Notes on a minibinder for a Mycobacterium sherrisii response regulator

The site posed a problem of mixed chemistry: a few hydrophobic side chains, mostly on helices, lay among arginines, aspartates and an asparagine. A binder had to cover the nonpolar surface while leaving the charged and polar groups with partners or access to water. The target was a response regulator transcription factor from Mycobacterium sherrisii, possibly a single domain of it, and the binder was an 88-residue miniprotein.

Target sequence: MGATVVIIDDDERFRALIRNLLNRRGFSVVAATADGTSGVAAVDRYHPDCALIDVHLPDADGYELAARLRHRHPELAVLVVSTDTDAADVPGVRFVAKDRIADADLGALFTDR

Starting binder: SEPTDEEKKEVLRELGVDPKKIGMLYLSGVTLEEARKVIRNLTEEQREEVKEAIENGSLAMIYFDKEEEAYVVDLGDKTIELGKDLNN

In silico complex, binder last:
Amino acid sequence: MGATVVIIDDDERFRALIRNLLNRRGFSVVAATADGTSGVAAVDRYHPDCALIDVHLPDADGYELAARLRHRHPELAVLVVSTDTDAADVPGVRFVAKDRIADADLGALFTDR
Amino acid sequence: SEPTDEEKKEVLRELGVDPKKIGMLYLSGVTLEEARKVIRNLTEEQREEVKEAIENGSLAMIYFDKEEEAYVVDLGDKTIELGKDLNN
């Protein structure tokens, strides 16, 4: 029904919050993974509409992972989230600070490709 | 603008939570005044749920859902919703 999302974030507590937020906004979370390796596998398996990726993963830089996933899956919408306030400029990748995620227009961020 | 660390600590104190737990609280898109209003409109039982969740290591996020026109307190394993017309 709603767009499907894979969450890639090593903080179990944040994954719980963002799952609730995404569900309220009509998205369907098909997988929530704790590292880049499992995140790539989930994207390959589930072919989600969107991926939400933390900048700081135990096995990867979230921006580098986002760029690689965009390259492998050109139709995948990617949103990078971070506690940092400074966003890196990565073509085709949108950014939201974690403390602004509930205020963000997630529909526009995921669907405006 | 985003609430400062001191403003977040005031919210924690009002919940009866150690202000050092500031990293467990996200105020997303709400002012200090809005967050305090939300807390004052929680029932005693709901306030204890929020306090216990933060003390046990859960994150809490307080935000306003513009689409549903409701304030939300998200604790991870549950959410609390309040209407937009909160009593002071």

All structures and binding effects here came from computed models of the complex, and none was measured. Each round added mutations to the template, meaning the best design so far, and was judged against it.

At the start, the binder's sheet and adjoining loops faced two parts of the target. Binder Leu59, Met61 and Asp74 gathered around target Leu17, while binder Tyr26 and Ser28 met the stretch around target Asp99. Binder Tyr63 reached between the two regions, and acidic binder side chains paired with target arginines.

Round 1 tested p.Tyr26Lys and p.Val72Ser on the target: probable large impairment of binding. Binder Tyr26, in the first strand, had rested against target Asp99, and Val72, in the third, had grazed target Arg24. The variant could not be placed reliably on the target. Lysine might have paired with the aspartate, but it lacks the ring's broad surface, and serine gave up nonpolar surface too. Either loss could have been responsible.

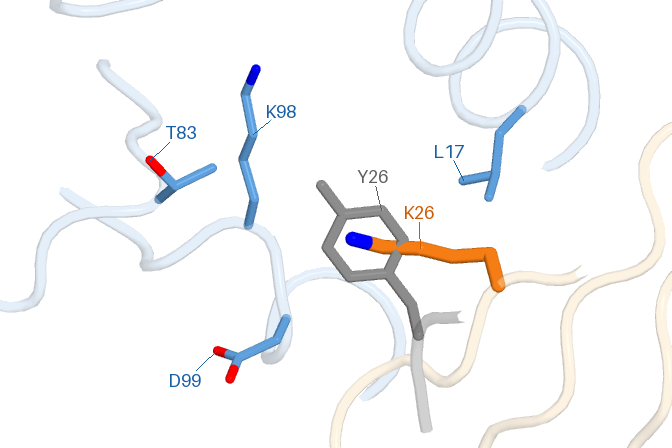
The p.Tyr26Lys site, with the old side chain gray, the new one orange, and target Leu17, Thr83, Lys98 and Asp99 blue. Dashes in these pictures mark polar contacts in a single prediction; a bond that most other predictions lack is treated as absent in the text.

When p.Leu27Phe, p.Gly76Ala and p.Glu81Arg were introduced in round 2, predicted binding declined sharply. Binder Leu27 had only brushed target Asp99, the loop backbone at Gly76 had hydrogen-bonded to target Asn20, and Glu81, in the fourth strand, had formed a salt bridge with target Arg24. No dependable complex emerged. Charge reversal opposite an arginine was an obvious suspect, although alanine could also have strained a loop suited to glycine.

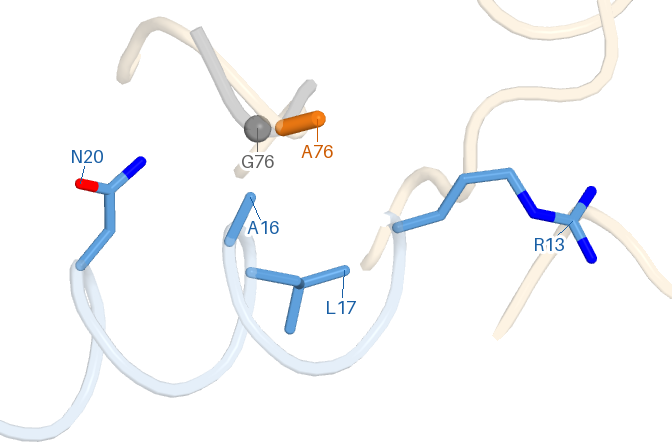
The p.Gly76Ala site with target Arg13, Ala16, Leu17 and Asn20.

In round 3, predicted binding by the p.Tyr63Asn and p.Glu81Asp variant trailed far behind that of the template. Binder Tyr63, in the second strand, had lain against target Leu21 and Ala102, a nonpolar pair poorly suited to a small amide. Aspartate kept the charge at binder position 81 but shortened its reach toward target Arg24. The binding arrangement became uncertain, and the two effects could not be separated.

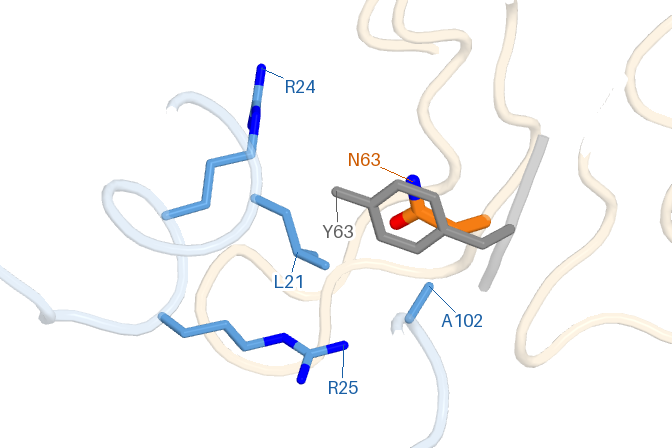
The p.Tyr63Asn site with target Leu21, Arg24, Arg25 and Ala102.

Round 4 mutations: p.Leu59Ile, p.Met61Phe and p.Asp74Glu; predicted binding call: greatly weakened relative to the template. All three binder positions had touched target Leu17. Leu59 had also met target Arg13 and Phe14, and Asp74 had hydrogen-bonded to target Asn20. With no trustworthy model of the variant complex, I could only infer that earlier branching, a rigid ring or a longer acid fitted this shared surface badly.

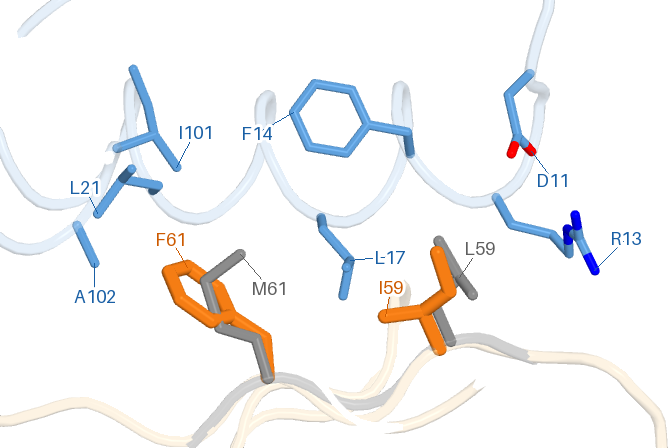
The p.Leu59Ile and p.Met61Phe sites laid onto the template's pose, near target Arg13, Phe14, Leu17 and Leu21.

Round 5 tested p.Leu59Phe and p.Asp74Asn on the target: probable improvement in binding. Phenylalanine kept the binder loop's contacts with target Arg13, Phe14 and Leu17 and extended them to Asp11. Binder Asn74, in the third strand, stayed against target Leu17 and Asn20 and hydrogen-bonded to the Leu17 backbone. An amide can donate to a backbone carbonyl, which a charged carboxylate cannot, and it is less costly to bury beside leucine.

Elsewhere, binder Met24 gained contact with target Arg13, binder Tyr26 reached target Leu17, and binder Asp65 paired with target Arg25. Neither mutation could be credited alone, and both entered the template.

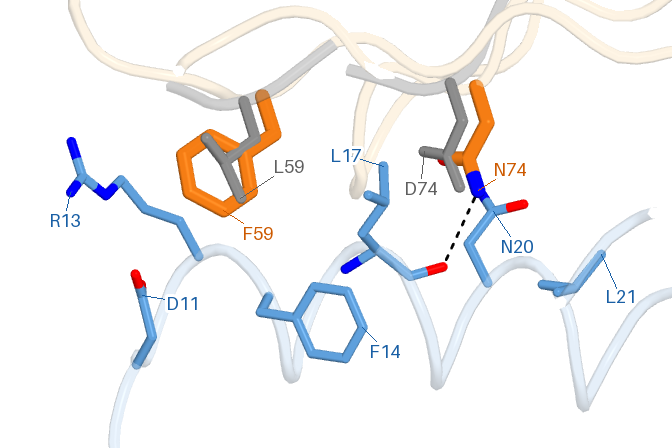
The p.Leu59Phe and p.Asp74Asn sites with target Asp11, Arg13, Phe14, Leu17, Asn20 and Leu21.

When p.Ala60Val was introduced in round 6, predicted binding improved. Binder Ala60 had made no steady target contact, and valine only skimmed target Leu17, while a hydrogen bond from the binder Gly57 backbone to target Arg13 was lost. These contacts did not explain the gain. Valine favors strands and may have steadied the second strand next to Phe59. It was carried forward.

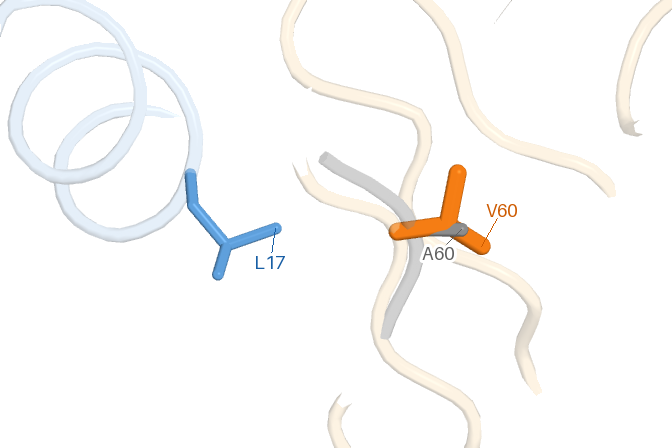
The p.Ala60Val site with target Leu17.

In round 7, predicted binding by the p.Tyr26Leu, p.Gly57Ile and p.Asn74Glu variant fell well short of the template's. Binder Tyr26 had by then spanned target Leu17, Lys98 and Asp99, while Gly57 lay at the fringe near target Arg13. Binder Asn74 had hydrogen-bonded to both target Asn20 and the Leu17 backbone. The variant found no convincing placement. Glutamate removed the side-chain donor and put charge beside leucine, a plausible cause, though the lost ring or a crowded loop could have contributed.

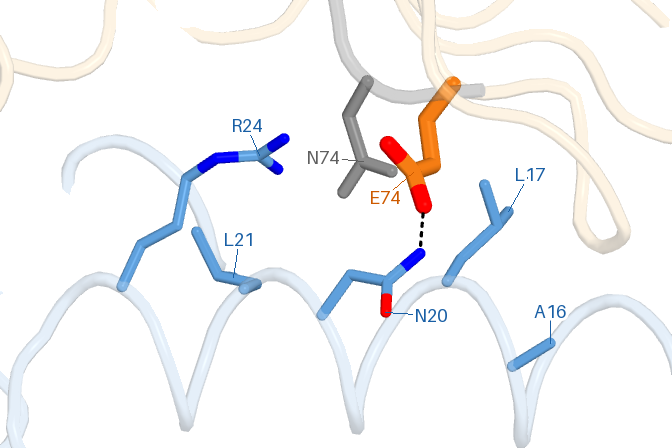
The p.Asn74Glu site with target Ala16, Leu17, Asn20, Leu21 and Arg24.

Round 8 mutations: p.Asp65Tyr and p.Thr79Arg; predicted binding call: much weaker than the template. Binder Asp65 had formed a salt bridge with target Arg25, and Thr79 had hydrogen-bonded to target Asn20 while leaning on Arg24. The modelled complex became unreliable. Removing an acid and adding a base probably worked against this pair of target arginines.

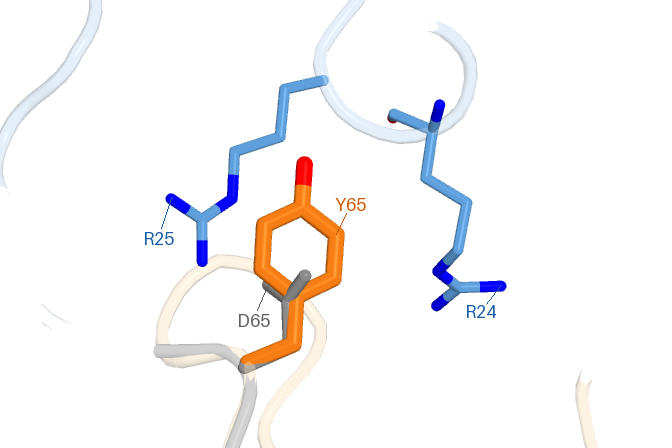
The p.Asp65Tyr site laid onto the template's pose, with target Arg24 and Arg25.

Round 9 tested p.Ser28Glu on the target: probable severe impairment of binding. Binder Ser28, in the first strand, had hydrogen-bonded to the backbone of target Asp99 and Ala102. This mutation alone was enough to leave the docking in doubt. A small hydroxyl can tuck against a backbone and either donate or accept, whereas glutamate probably brought too much length and an unwelcome charge near target Asp99 and Asp103.

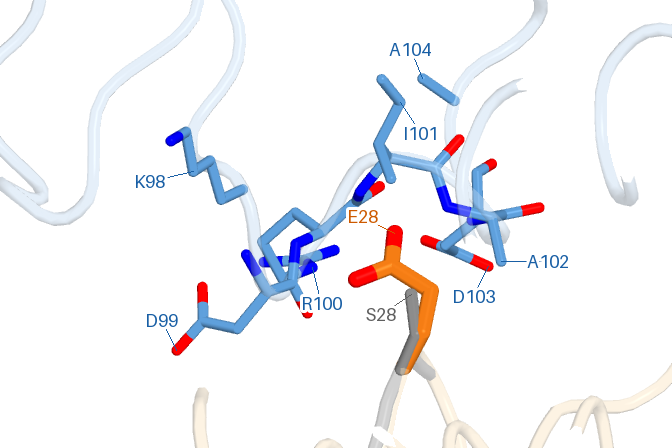
The p.Ser28Glu site laid onto the template's pose, with the target stretch from Lys98 to Ala104.

When p.Glu68Ser was introduced in round 10, predicted binding held steady. Binder Glu68, in a loop, had made only glancing contact with target Arg24. Serine hydrogen-bonded to that arginine, and binder Asp65 gained a salt bridge to it. The new contacts brought no clear advantage, perhaps because they offset the lost charge, and the template kept Glu68.

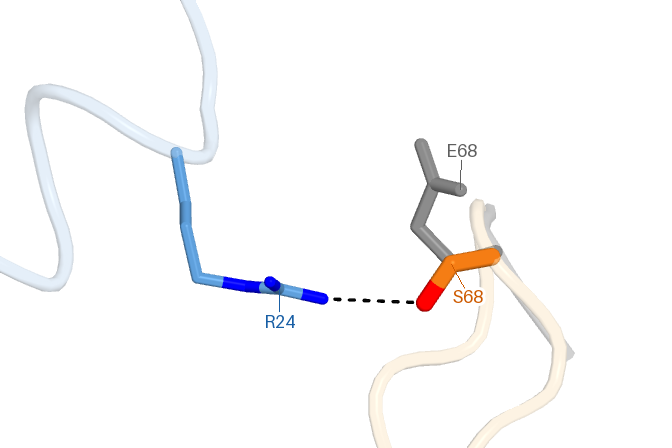
The p.Glu68Ser site with target Arg24.

In round 11, predicted binding by the p.Tyr63Leu, p.Glu68Tyr and p.Lys78Pro variant lagged far behind the template's. Binder Tyr63 had covered target Leu21 and Ala102, while Glu68 and Lys78 had only brushed target Arg24 and Asn20, respectively. No credible complex was obtained. Leucine, like asparagine earlier, may have lacked the ring's reach, but proline could equally have distorted the loop carrying binder Gly76.

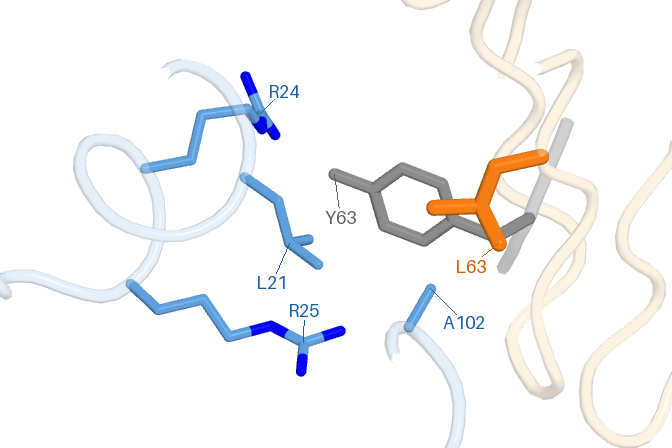
The p.Tyr63Leu site laid onto the template's pose, with target Leu21, Arg24, Arg25 and Ala102.

Round 12 mutations: p.Gly57Ala and p.Val60Glu; predicted binding call: greatly weakened relative to the template. Binder Gly57 and Val60 had made only marginal contact with target Arg13 and Leu17, respectively, so lost contacts hardly explained why the complex became uncertain. I suspected an effect on the binder's own shape, from restricting the loop or placing charge at a nonpolar strand position.

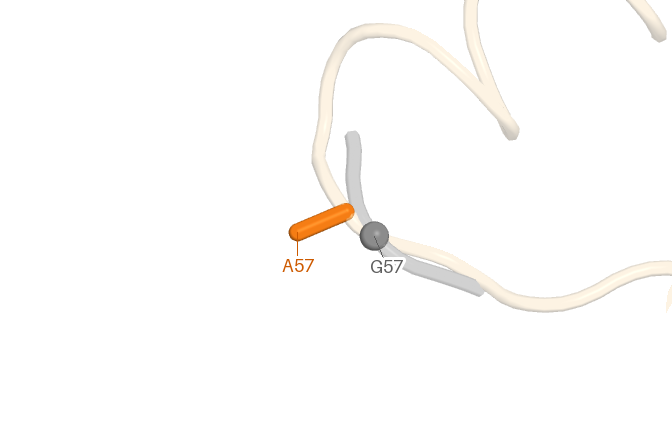
The p.Gly57Ala site, with no target residue near enough to be drawn.

Round 13 tested p.Tyr26Leu and p.Phe59Asp on the target: probable impairment of binding. Binder Leu26 kept contact with target Asp99 but lost Leu17 and Lys98. Binder Asp59 still touched target Arg13 and Leu17 and gained a salt bridge to Arg13, but it lost Phe14 and sat near the like charge of target Asp11. The new ion pair apparently did not make up for that repulsion and the surface lost with both rings.

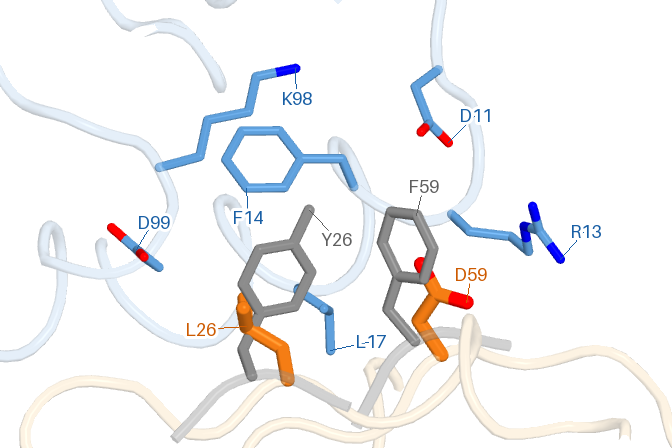
The p.Phe59Asp and p.Tyr26Leu sites with target Asp11, Arg13, Phe14, Leu17, Lys98 and Asp99.

When p.Glu2Gln, p.Phe59Tyr and p.Gly76Leu were introduced in round 14, predicted binding dropped steeply. Binder Glu2 had paired with target Arg100 while lying near the like charge of Asp99. The variant had no well-defined position on the target. Tyrosine added a hydroxyl where binder Phe59 had fitted against target Phe14 and its neighbors, and leucine may have disturbed the binder Gly76 backbone bond to target Asn20. The latter would agree with round 2, though neither round isolated the glycine.

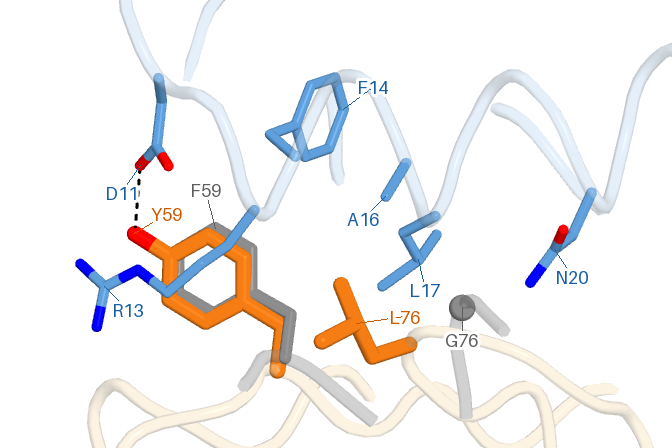
The p.Phe59Tyr and p.Gly76Leu sites with target Asp11, Arg13, Phe14, Ala16, Leu17 and Asn20.

In round 15, predicted binding by the p.Glu2Pro, p.Gly23Asp and p.Thr79Ser variant surpassed that of the template. Binder Pro2 gave up both the salt bridge to target Arg100 and the repulsion from Asp99, which it now just grazed. Binder position 23 had no steady target contact before or after. Binder Ser79 kept the hydrogen bond to target Asn20 but no longer leaned on Arg24.

Binder Glu68 also gained a salt bridge to target Arg24, while binder Asn74 lost its hydrogen bond to target Asn20. The smaller serine may have freed the arginine to pair, but these trades did not identify a cause. All three mutations entered the template.

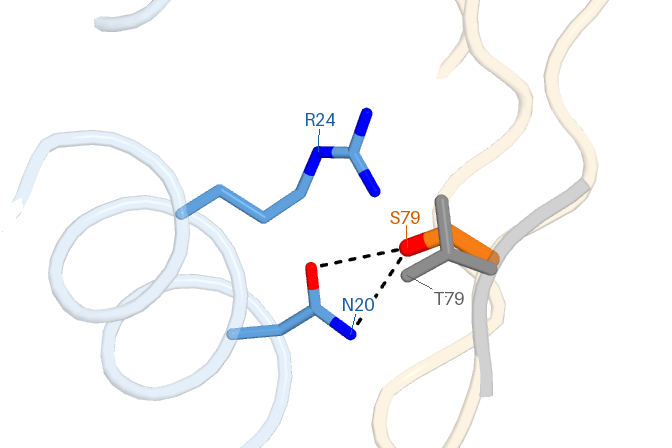
The p.Thr79Ser site with target Asn20 and Arg24.

Round 16 mutations: p.Met61Trp and p.Asp65Gln; predicted binding call: far weaker than the template. Binder Met61 had nestled against target Leu17, and Asp65 had paired with target Arg25. The variant could not be docked with any assurance. Tryptophan may have been too bulky and rigid, as phenylalanine may have been in round 4, and glutamine removed the charge needed for the salt bridge.

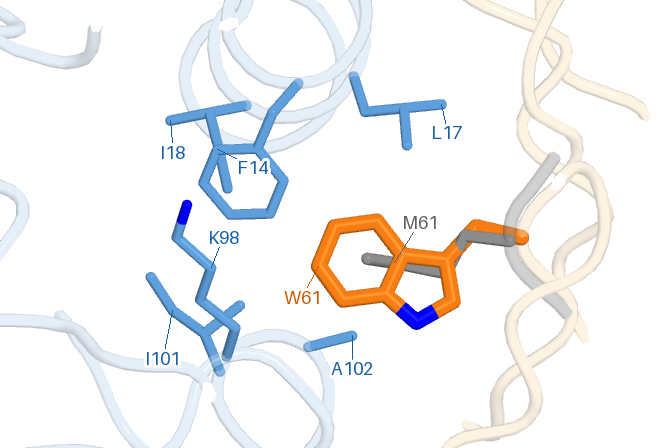
The p.Met61Trp site with target Phe14, Leu17, Ile18, Lys98, Ile101 and Ala102.

The best design was the round 15 template, carrying p.Glu2Pro, p.Gly23Asp, p.Leu59Phe, p.Ala60Val, p.Asp74Asn and p.Thr79Ser. Its interface was modelled with confidence, and its predicted binding was far better than that of the starting design.

Final binder: SPPTDEEKKEVLRELGVDPKKIDMLYLSGVTLEEARKVIRNLTEEQREEVKEAIENGSFVMIYFDKEEEAYVVNLGDKSIELGKDLNN

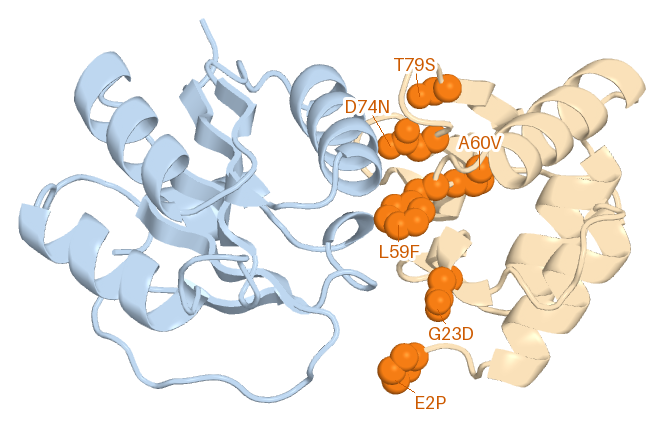
The whole final complex, with the target pale blue, the binder pale orange, and side chains that differ from the start as orange spheres.

Taken together, the predictions favored a close-fitting cover over target Phe14, Leu17 and Leu21, supplied by aromatic rings at binder positions 26, 59 and 63 and a flexible methionine at 61, with valine alongside at 60. They favored compact polar groups facing the target backbone: binder Ser28 for Asp99 and Ala102, and binder Asn74 for Leu17. Target Asn20 was served by the backbone of binder Gly76 and a small hydroxyl at 79. Target Arg24 and Arg25 were matched by binder acids at 65, 68 and 81, although serine did about as well at 68.

The clearest thing to avoid was glutamate at binder position 28. Other warnings came from combined mutations and were less certain. The predictions disfavored variants that removed the rings, put an aromatic at binder position 61 or glutamate at 60 or 74, replaced Gly57 or Gly76, or removed or shortened the acids at 65 and 81.